# Side-chain requirements of a minibinder against a tyrosine-type recombinase/integrase

The binding site on this tyrosine-type recombinase/integrase from Eubacteriales poses a problem of mixed chemistry. Its helices present tyrosines and aliphatic side chains among lysines and arginines, so a binder has to cover nonpolar surface while leaving the nearby charges paired or exposed to water. All structures and outcomes described here are computed predictions, not laboratory measurements.

Target sequence: MAGKTTTACTHEQYETIIKTLYEGIGDCIQPNPRIATILVIEANVGLRIGDTLSLRRSSFIKTPSGHAFNIVEHKTGKIRRFKVQEQVYNFLLEYADSEGIEGDDLIFPIGVRAVQKHLKKVCDWLGPEYEDISTHSFRKYFGTEIYYKNGKDIELVRRLYQHSSAAVTARYLGVTDEKIEQALDSHVDIIYRPK

Starting sequence of the 90-residue minibinder: MTAEERTEAGARKLRRATRLLRRALRNPDVPKSELRAKKDYVARVLNEVARLMHRNRKNPGIDRPIDKSLLAAFFDGLMAVADGIERLAQ

Predicted structure:
Amino acid sequence: MAGKTTTACTHEQYETIIKTLYEGIGDCIQPNPRIATILVIEANVGLRIGDTLSLRRSSFIKTPSGHAFNIVEHKTGKIRRFKVQEQVYNFLLEYADSEGIEGDDLIFPIGVRAVQKHLKKVCDWLGPEYEDISTHSFRKYFGTEIYYKNGKDIELVRRLYQHSSAAVTARYLGVTDEKIEQALDSHVDIIYRPK
Amino acid sequence: MTAEERTEAGARKLRRATRLLRRALRNPDVPKSELRAKKDYVARVLNEVARLMHRNRKNPGIDRPIDKSLLAAFFDGLMAVADGIERLAQ
């Protein structure tokens, strides 16, 4: 019965992992702000990691209705507009600028396997309380926070996951529910890169 | 049947449905019709569980272990359905 990799992070685990990724650990683990940034995005918007890794400098969209990322569906080439919190939008924009990302370049030139491998290395170093943490744990952190902060409204959580998923019936959710936007906008838990 | 017993039954049903879909997803030769049927079944069970959770939320007090277990099962079901939809689009 090998360990399940599906547990949500606690807030303490989230902070510890991200800070460790930013700072590294001596000679054992090199600093990796790219992966830290990816996982902060996951924890704040619950976007599929593949969609996060597909973001380009040209994905940033600001409209009268708010801030968003254009997500290009892998199989169809269709563009899905994914609304995000202003603070998350600015956080990622500042990261992209600091990394010199231009034009149609990927913001995160790294594959899912490499993210998972490095996260596993960090979690193994941190100890057995981290053995069930995977990239999905950060999406679950997002959903769990929304659920408890909004009166245990599971339909709100489901709609937010549908909003963030390229494959699910997003076409029925083309008009964003005001409650969905308010719940998303009220959830900002960014851990910034130390100076 | 108590609210707790309904919650446990819902969680078990959803975990089983999700497990069957995940097994199908691990099979590269699975017929699309089978994959679609299993994805649709998980989606229906998600709706049943969502209604159960909605009824339960009128008492949003203490977080019981079974409530966290049901929430975890719900997330796994949602993710499995999304993966099924992506696979079917290929």
């Amino acid at each position: 019965m090998a360990g399940k990799t599906t547990t949500a992070c606690t807030h303490e685990q989230y902070e510890t992992i991200i800070k460790t990724l930013y700072e590294g650990i001596g000679d054992c683990i090199q600093p990796n702000p790219r992966i830290a940034t990816i996982l902060v995005i996951e924890a704040n918007v619950g976007l599929r990691i593949g969609d996060t890794l597909s973001l380009r400098r040209s994905s940033f969209i600001k409209t009268p209705s708010g801030h968003a990322f254009n997500i290009v569906e892998h199989k169809t080439g269709k563009i899905r507009r994914f609304k995000v919190q202003e603070q998350v939008y600015n956080f990622l924009l500042e990261y992209a600028d600091s990394e010199g990302i231009e034009g149609d370049d990927l913001i995160f030139p790294i594959g899912v396997r490499a993210v998972q491998k490095h996260l596993k290395k960090v979690c193994d170093w941190l100890g057995p309380e981290y053995e069930d943490i995977s990239t999905h744990s950060f999406r679950k952190y997002f959903g769990t926070e929304i659920y408890y902060k909004n009166g245990k409204d599971i339909e709100l959580v489901r709609r937010l996951y549908q909003h963030s998923s390229a494959a699910v019936t997003a076409r029925y959710l083309g008009v964003t529910d005001e409650k969905i936007e308010q719940a998303l906008d009220s959830h900002v838990d960014i851990i910034y890169r130390p100076k | 049947m108590t609210a707790e017993e309904r919650t446990e039954a819902g969680a078990r049903k959803l975990r089983r449905a999700t497990r069957l879909l995940r097994r199908a997803l691990r099979n590269p030769d699975v017929p699309k019709s089978e994959l679609r049927a299993k994805k649709d079944y998980v989606a229906r069970v998600l709706n049943e569980v969502a209604r159960l959770m909605h009824r339960n939320r009128k008492n949003p007090g203490i977080d019981r272990p079974i409530d966290k277990s049901l929430l975890a099962a719900f997330f796994d079901g949602l993710m499995a359905v999304a993966d099924g939809i992506e696979r079917l689009a290929q």

The binder meets the target mainly through helix 3, with further contacts from helix 2. Each variant is made from, and compared with, the parent sequence, meaning the best design up to that point. Mutations always refer to the binder.

## K68L

With K68L in helix 3, the binder is predicted to bind far more tightly. The original Lys68 only grazes target Tyr148, whereas Leu68 rests against it. Binder Arg64 also comes to lie against Tyr148, and binder Asp67 gains a hydrogen bond to it. A nonpolar leucine probably covers the aromatic ring better than a flexible, charged lysine and helps seat its neighbours. K68L is carried forward into the parent sequence.

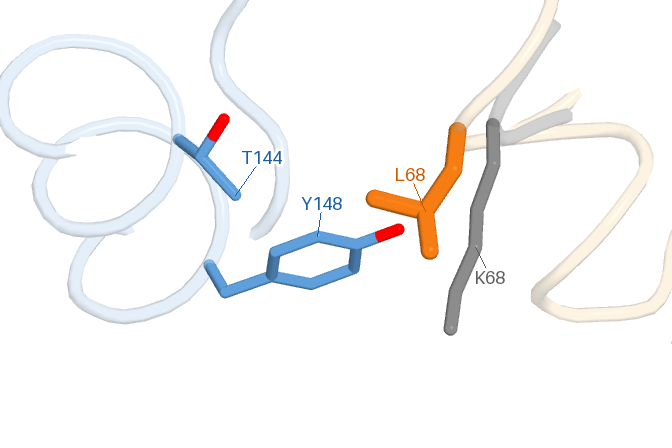
K68L is shown with the old side chain in gray, the new one in orange, and target Thr144 and Tyr148 in blue. These views use one predicted model apiece and draw its polar contacts as dashes; some don't hold up in repeat predictions, and the text doesn't count them.

## I85R

The I85R variant, altered near the end of helix 3, is predicted to bind far more weakly. Ile85 makes a nonpolar contact with Ala167 in a target loop, while the arginine variant cannot be placed reliably on the target. Its contacts are therefore unknown, but a long, charged side chain is plausibly a poor partner for alanine's methyl group. Ile85 stays.

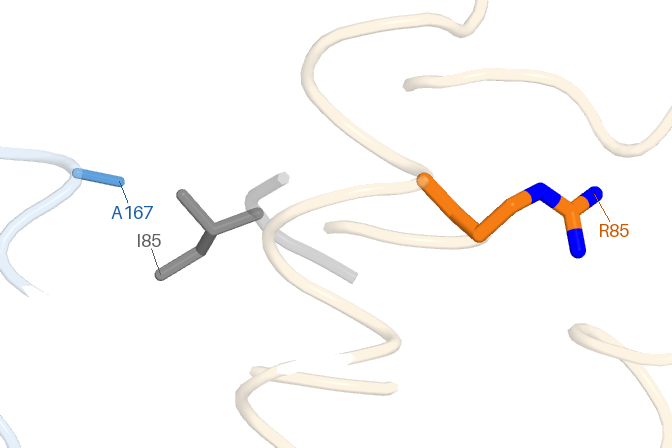
I85R is superimposed on the parent's pose beside target Ala167.

## D67W

D67W in helix 3 leaves predicted binding about the same. Asp67 hydrogen-bonds to target Tyr147 and Tyr148, lies against Tyr147 and forms a salt bridge with target Lys152. Trp67 keeps only the Tyr147 interactions. Binder Arg64 also loses Tyr148, and binder Arg57 exchanges a hydrogen bond to the backbone of target Gly151 for a backbone hydrogen bond with Lys152. The broad indole ring may offset the lost contacts, but the mutation is not adopted.

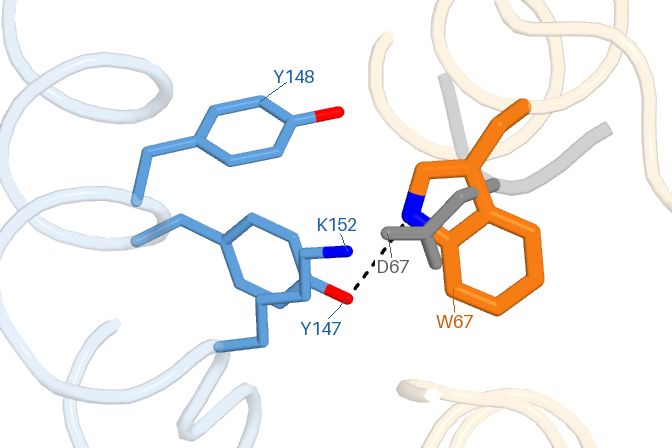
D67W appears with target Tyr147, Tyr148 and Lys152.

## D83R

Reversing a charge in helix 3 with D83R has no appreciable effect on predicted binding. Asp83 forms a salt bridge with target Arg48, whereas Arg83 finds no lasting partner, and binder Glu86 gains a contact with target Ala167. The original ion pair seems to contribute little, as is common where water competes for the charges. The parent sequence is unchanged.

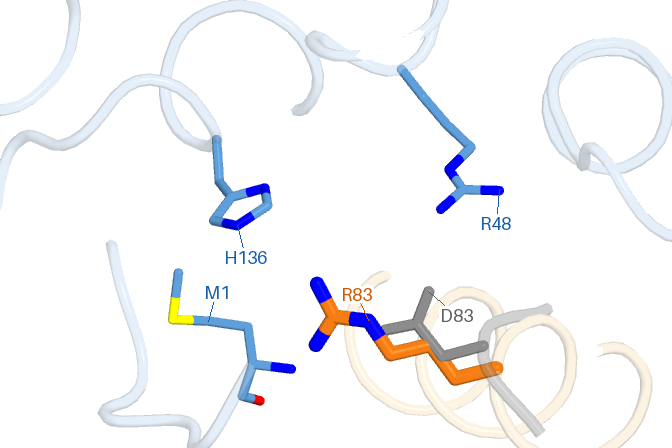
D83R is drawn near target Met1, Arg48 and His136.

## L71Q

L71Q, also in helix 3, yields a variant predicted to bind much more weakly. Leu71 sits against target Thr144 and Tyr147, and no dependable arrangement of the complex emerges with glutamine. The side chains are of broadly similar size, so the likely cost lies in putting a polar amide where hydrocarbon covered the target surface. Leucine is retained.

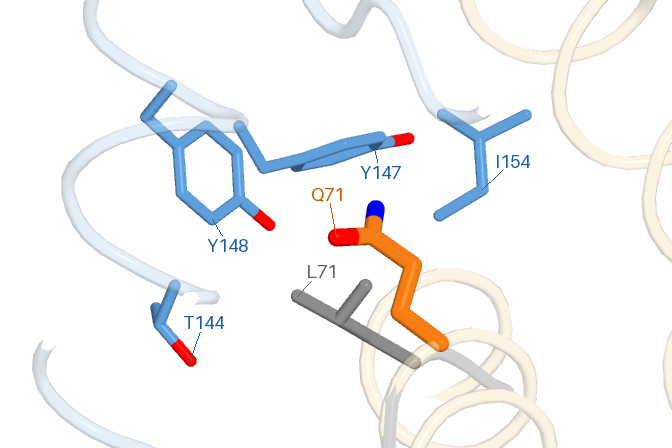
L71Q is overlaid on the parent's pose among target Thr144, Tyr147, Tyr148 and Ile154.

## L71W

The L71W variant is predicted to bind far more weakly than the parent sequence. Trp71 keeps leucine's contacts with target Thr144 and Tyr147, adds a hydrogen bond to Thr144, and reaches target Gly143, Ile154 and Val157. Meanwhile binder Phe75 loses Gly143 and Val157 and meets target Arg139, and binder Met79 meets target Tyr161.

The indole appears to crowd into space that Phe75 occupied, so additional contacts need not mean a better fit. Together with L71Q, this suggests that position 71 needs both nonpolar character and moderate size. Leu71 remains.

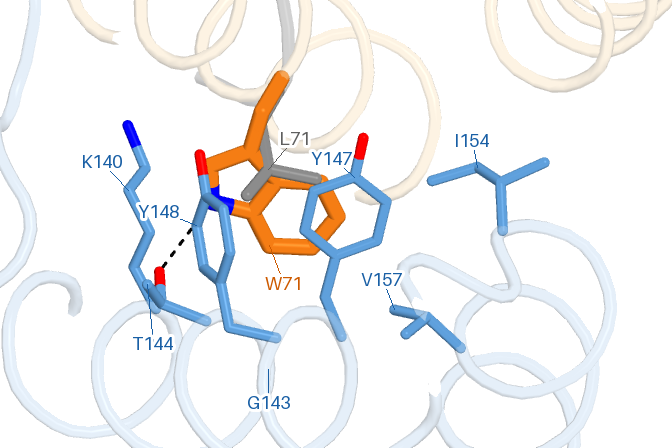
L71W is shown with nearby target residues, including Gly143, Thr144, Tyr147, Ile154 and Val157.

## T7R

In helix 1, T7R produces a binder predicted to bind far more weakly. Thr7 has no persistent contact with the target, and the variant's placement is uncertain, so the contacts do not explain the result. An effect on the binder's own fold is possible but unproven. The mutation is dropped.

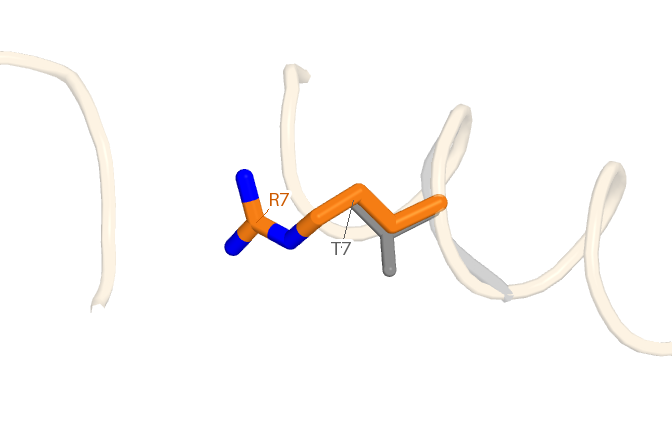
T7R is superimposed on the parent's pose, with no target residue near enough to draw.

## Y41E

Predicted binding is essentially unchanged by Y41E in helix 2. Neither tyrosine nor glutamate engages the target consistently, which may be why so large a change in size and charge is tolerated. The parent sequence keeps Tyr41.

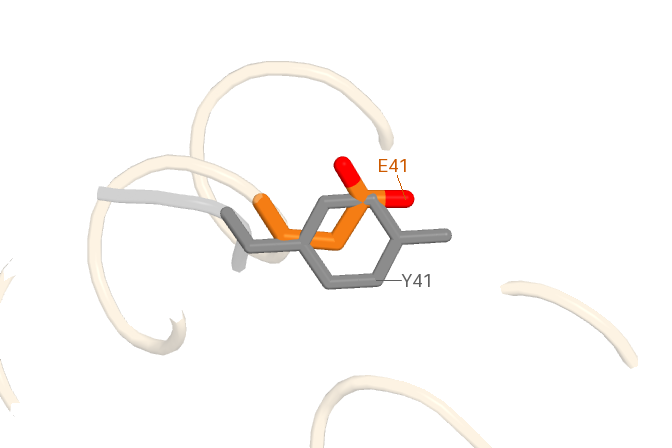
Y41E is shown with no target residue in drawing range.

## E86D

The E86D variant, with a shorter acidic side chain late in helix 3, is predicted to bind about as tightly as the parent sequence. Glu86 forms salt bridges with target Arg48 and Lys75, while Asp86 holds only Arg48. The link to Lys75 thus appears dispensable, although shortening the side chain brings no advantage. Glu86 is kept.

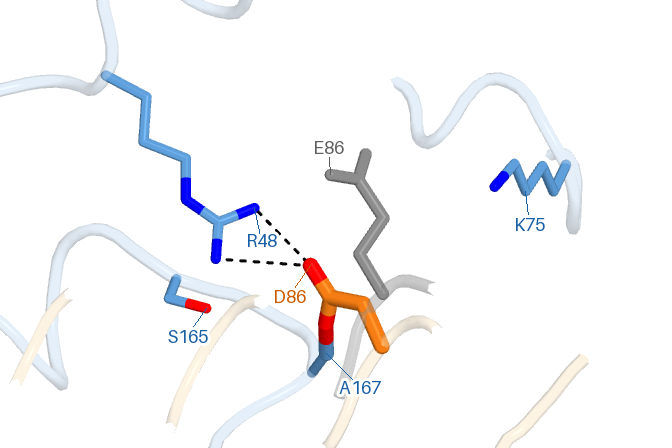
E86D appears alongside target Arg48, Lys75, Ser165 and Ala167.

## F75W

With F75W in the middle of helix 3, the design is predicted to bind more weakly. Phe75 lies against target Lys140, Gly143, Thr144, Val157 and Tyr161, and Trp75 keeps all of these except Thr144. Because glycine has no side chain, Gly143 probably leaves a hollow between its larger neighbours, which the wider, rigid indole may fit less well. The mutation is not carried forward.

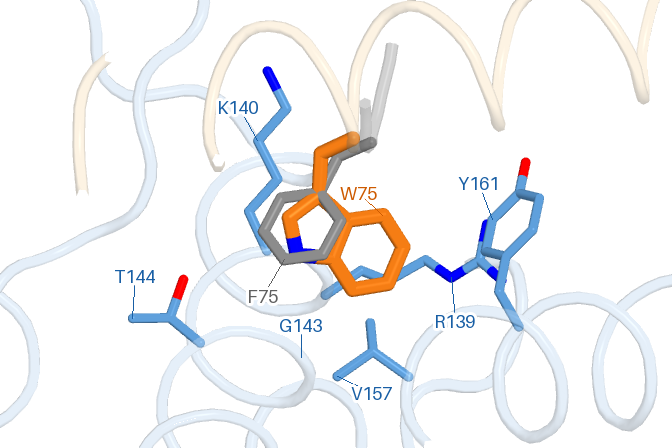
F75W is drawn among target Arg139, Lys140, Gly143, Thr144, Val157 and Tyr161.

## F74M

F74M, at the adjacent position in helix 3, makes little difference to predicted binding. Like phenylalanine, methionine contacts target Ile154 and Arg158. Binder Ala50 gains a contact with Arg158, while binder Arg57 loses its hydrogen bond to the backbone of target Gly151. Nonpolar bulk seems sufficient at position 74, with or without a ring. Phe74 stays in the parent sequence.

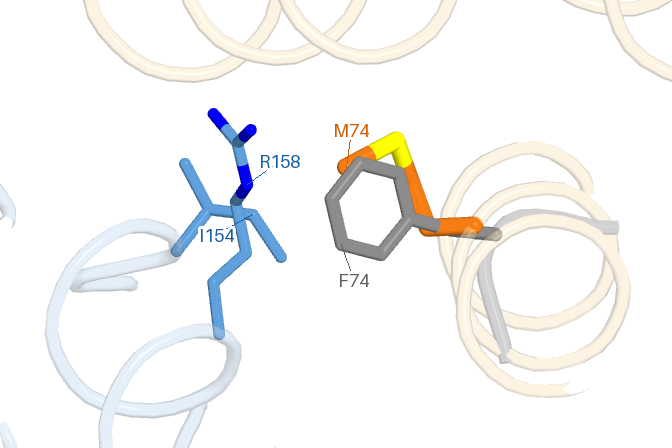
F74M is shown next to target Ile154 and Arg158.

## A50L

The helix 2 variant A50L is predicted to bind much more weakly. Ala50 only brushes target Ile154, Glu155 and Arg158, whereas Leu50 presses against them. There may be too little room here for a larger residue, and leucine could also screen the charges of Glu155 and Arg158 from water without offering a polar partner. Alanine is retained.

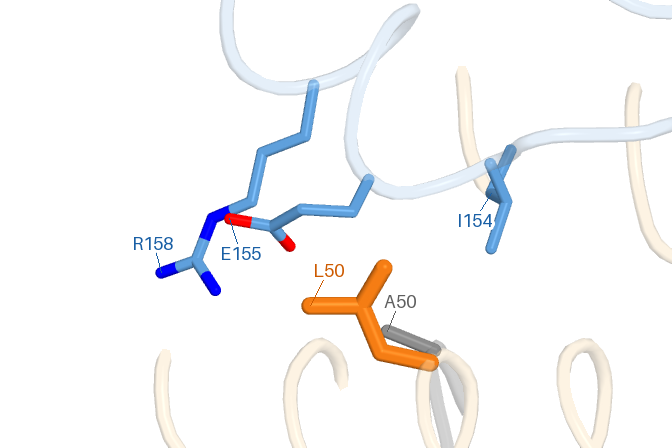
A50L appears with target Ile154, Glu155 and Arg158.

## F75L

After F75L in helix 3, the binder is predicted to bind far more weakly. Phe75 spans the target surface from Lys140, Gly143 and Thr144 across to Val157 and Tyr161, but the leucine variant gives no trustworthy complex for comparison. A shorter, branched side chain may fail to reach into this hollow, which would make shape as important as nonpolar character. The parent sequence stands.

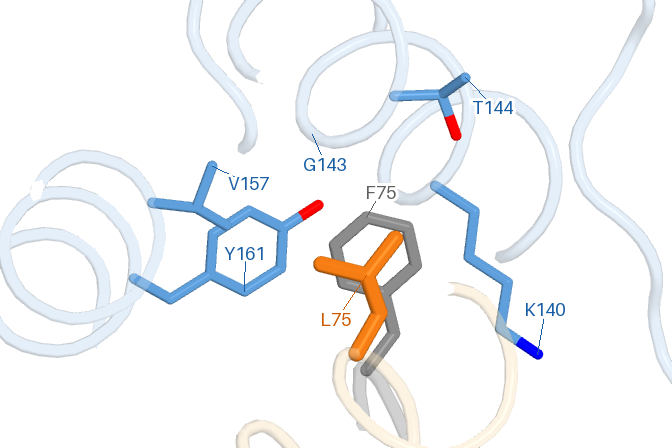
F75L is shown amid target Lys140, Gly143, Thr144, Val157 and Tyr161.

## N47D

N47D in helix 2 leaves the predicted affinity roughly level. Asn47 hydrogen-bonds to target Arg158, and Asp47 turns that interaction into a salt bridge. The added attraction may be cancelled by the greater cost of stripping water from a carboxylate. Asn47 is kept.

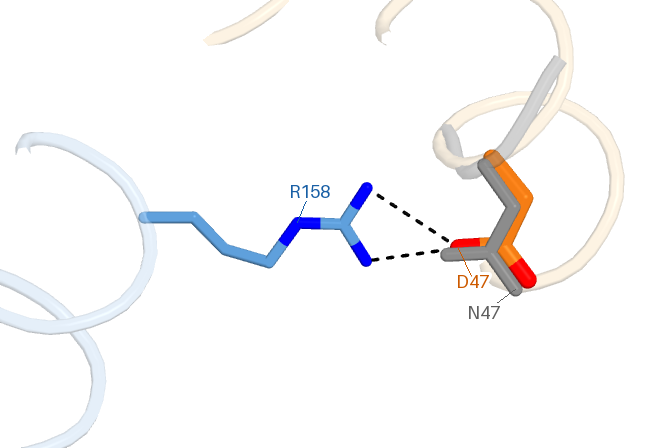
N47D is drawn beside target Arg158.

## R64L

R64L, early in helix 3, gives a variant predicted to bind far more weakly. Arg64 lies against target Tyr148, while the leucine variant has no well-defined position on the target. Arginine's long chain and flat, charged tip can both associate with an aromatic ring, and leucine may lack the reach or chemistry to do so from here. The residue that suits Tyr148 from position 68 thus does not transfer to position 64, and Arg64 remains.

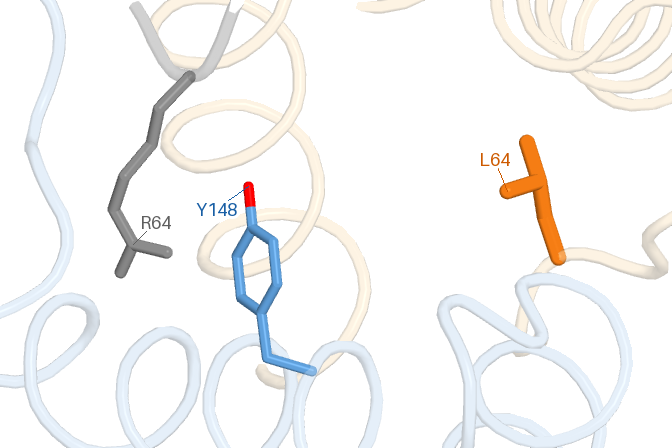
R64L is overlaid on the parent's pose near target Tyr148.

## F75M

The F75M variant in helix 3 is predicted to bind more tightly. Met75 keeps phenylalanine's contacts with target Lys140, Gly143 and Tyr161 and gives up those with Thr144 and Val157. Binder Met79, a helical turn away, gains a contact with Tyr161.

A long, unbranched and flexible side chain may adapt to the hollow better than the rigid rings of phenylalanine and tryptophan or the shorter fork of leucine. The Met79 contact could help, but it also appears with L71W and so does not guarantee a gain. F75M joins K68L in the parent sequence.

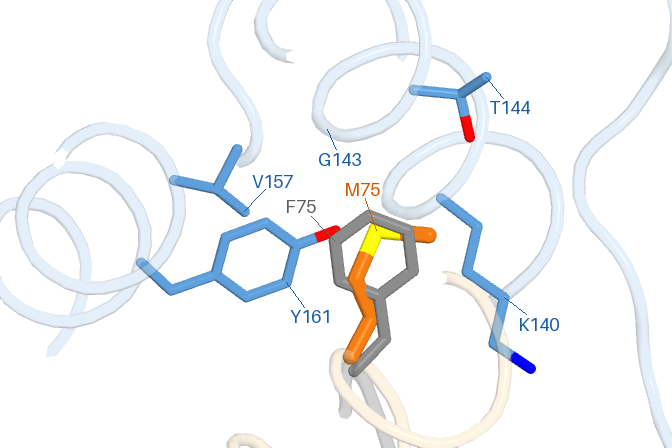
F75M is shown amid target Lys140, Gly143, Thr144, Val157 and Tyr161.

## V45I

Against this updated parent sequence, V45I in helix 2 causes no notable change in predicted binding. Neither valine nor isoleucine makes sustained contact with the target, and the binder presumably accommodates the extra carbon easily. The mutation is not adopted.

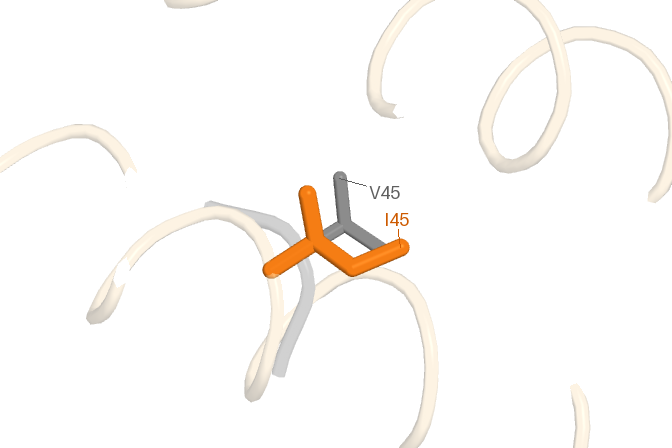
V45I is shown with no target residue close enough to include.

## The resulting design

The best design overall is K68L+F75M, which is predicted to bind far more tightly than the starting sequence and has a confidently modelled interface.

Final sequence: MTAEERTEAGARKLRRATRLLRRALRNPDVPKSELRAKKDYVARVLNEVARLMHRNRKNPGIDRPIDLSLLAAFMDGLMAVADGIERLAQ

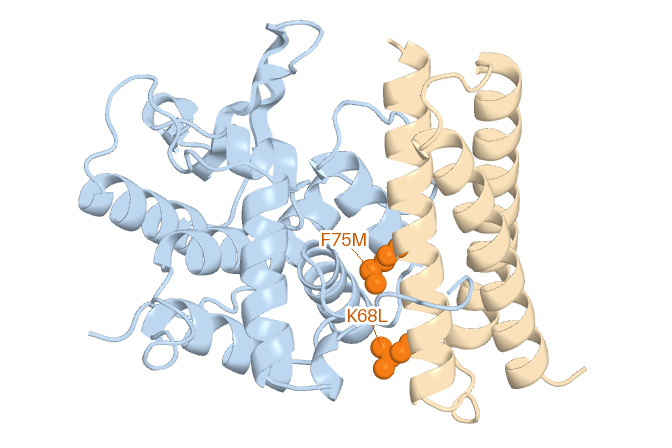
The whole final complex shows the target in pale blue, the binder in pale orange, and the side chains from K68L+F75M as orange spheres.

## What this target wants from a binder

The predictions favor a closely fitted nonpolar face along binder helix 3. Leu68 covers target Tyr148, Leu71 sits against target Thr144 and Tyr147, and Ile85 meets target Ala167. At position 75, facing target Lys140, Gly143 and Tyr161, methionine ranks above phenylalanine, with tryptophan lower and leucine far lower. Position 74 accepts either phenylalanine or methionine against target Ile154 and Arg158.

Around this face, the predictions favor keeping arginine at position 64, beside target Tyr148, and a small residue at position 50. The polar contacts of binder positions 47, 67, 83 and 86 are more forgiving, since adding or removing a salt bridge there changes predicted binding little. These mutations are tested only singly, so the charges may still matter collectively.

The changes to avoid, on these predictions, are polar or charged residues on the nonpolar face (Lys68, Gln71, Arg85), extra bulk where space appears limited (Leu50, Trp71, Trp75), and leucine where a longer side chain seems needed (positions 64 and 75). Arginine at position 7 is also disfavored, for reasons the interface does not reveal. Overall, the predictions favor side chains whose shape suits their patch of the target over those that merely touch more of it.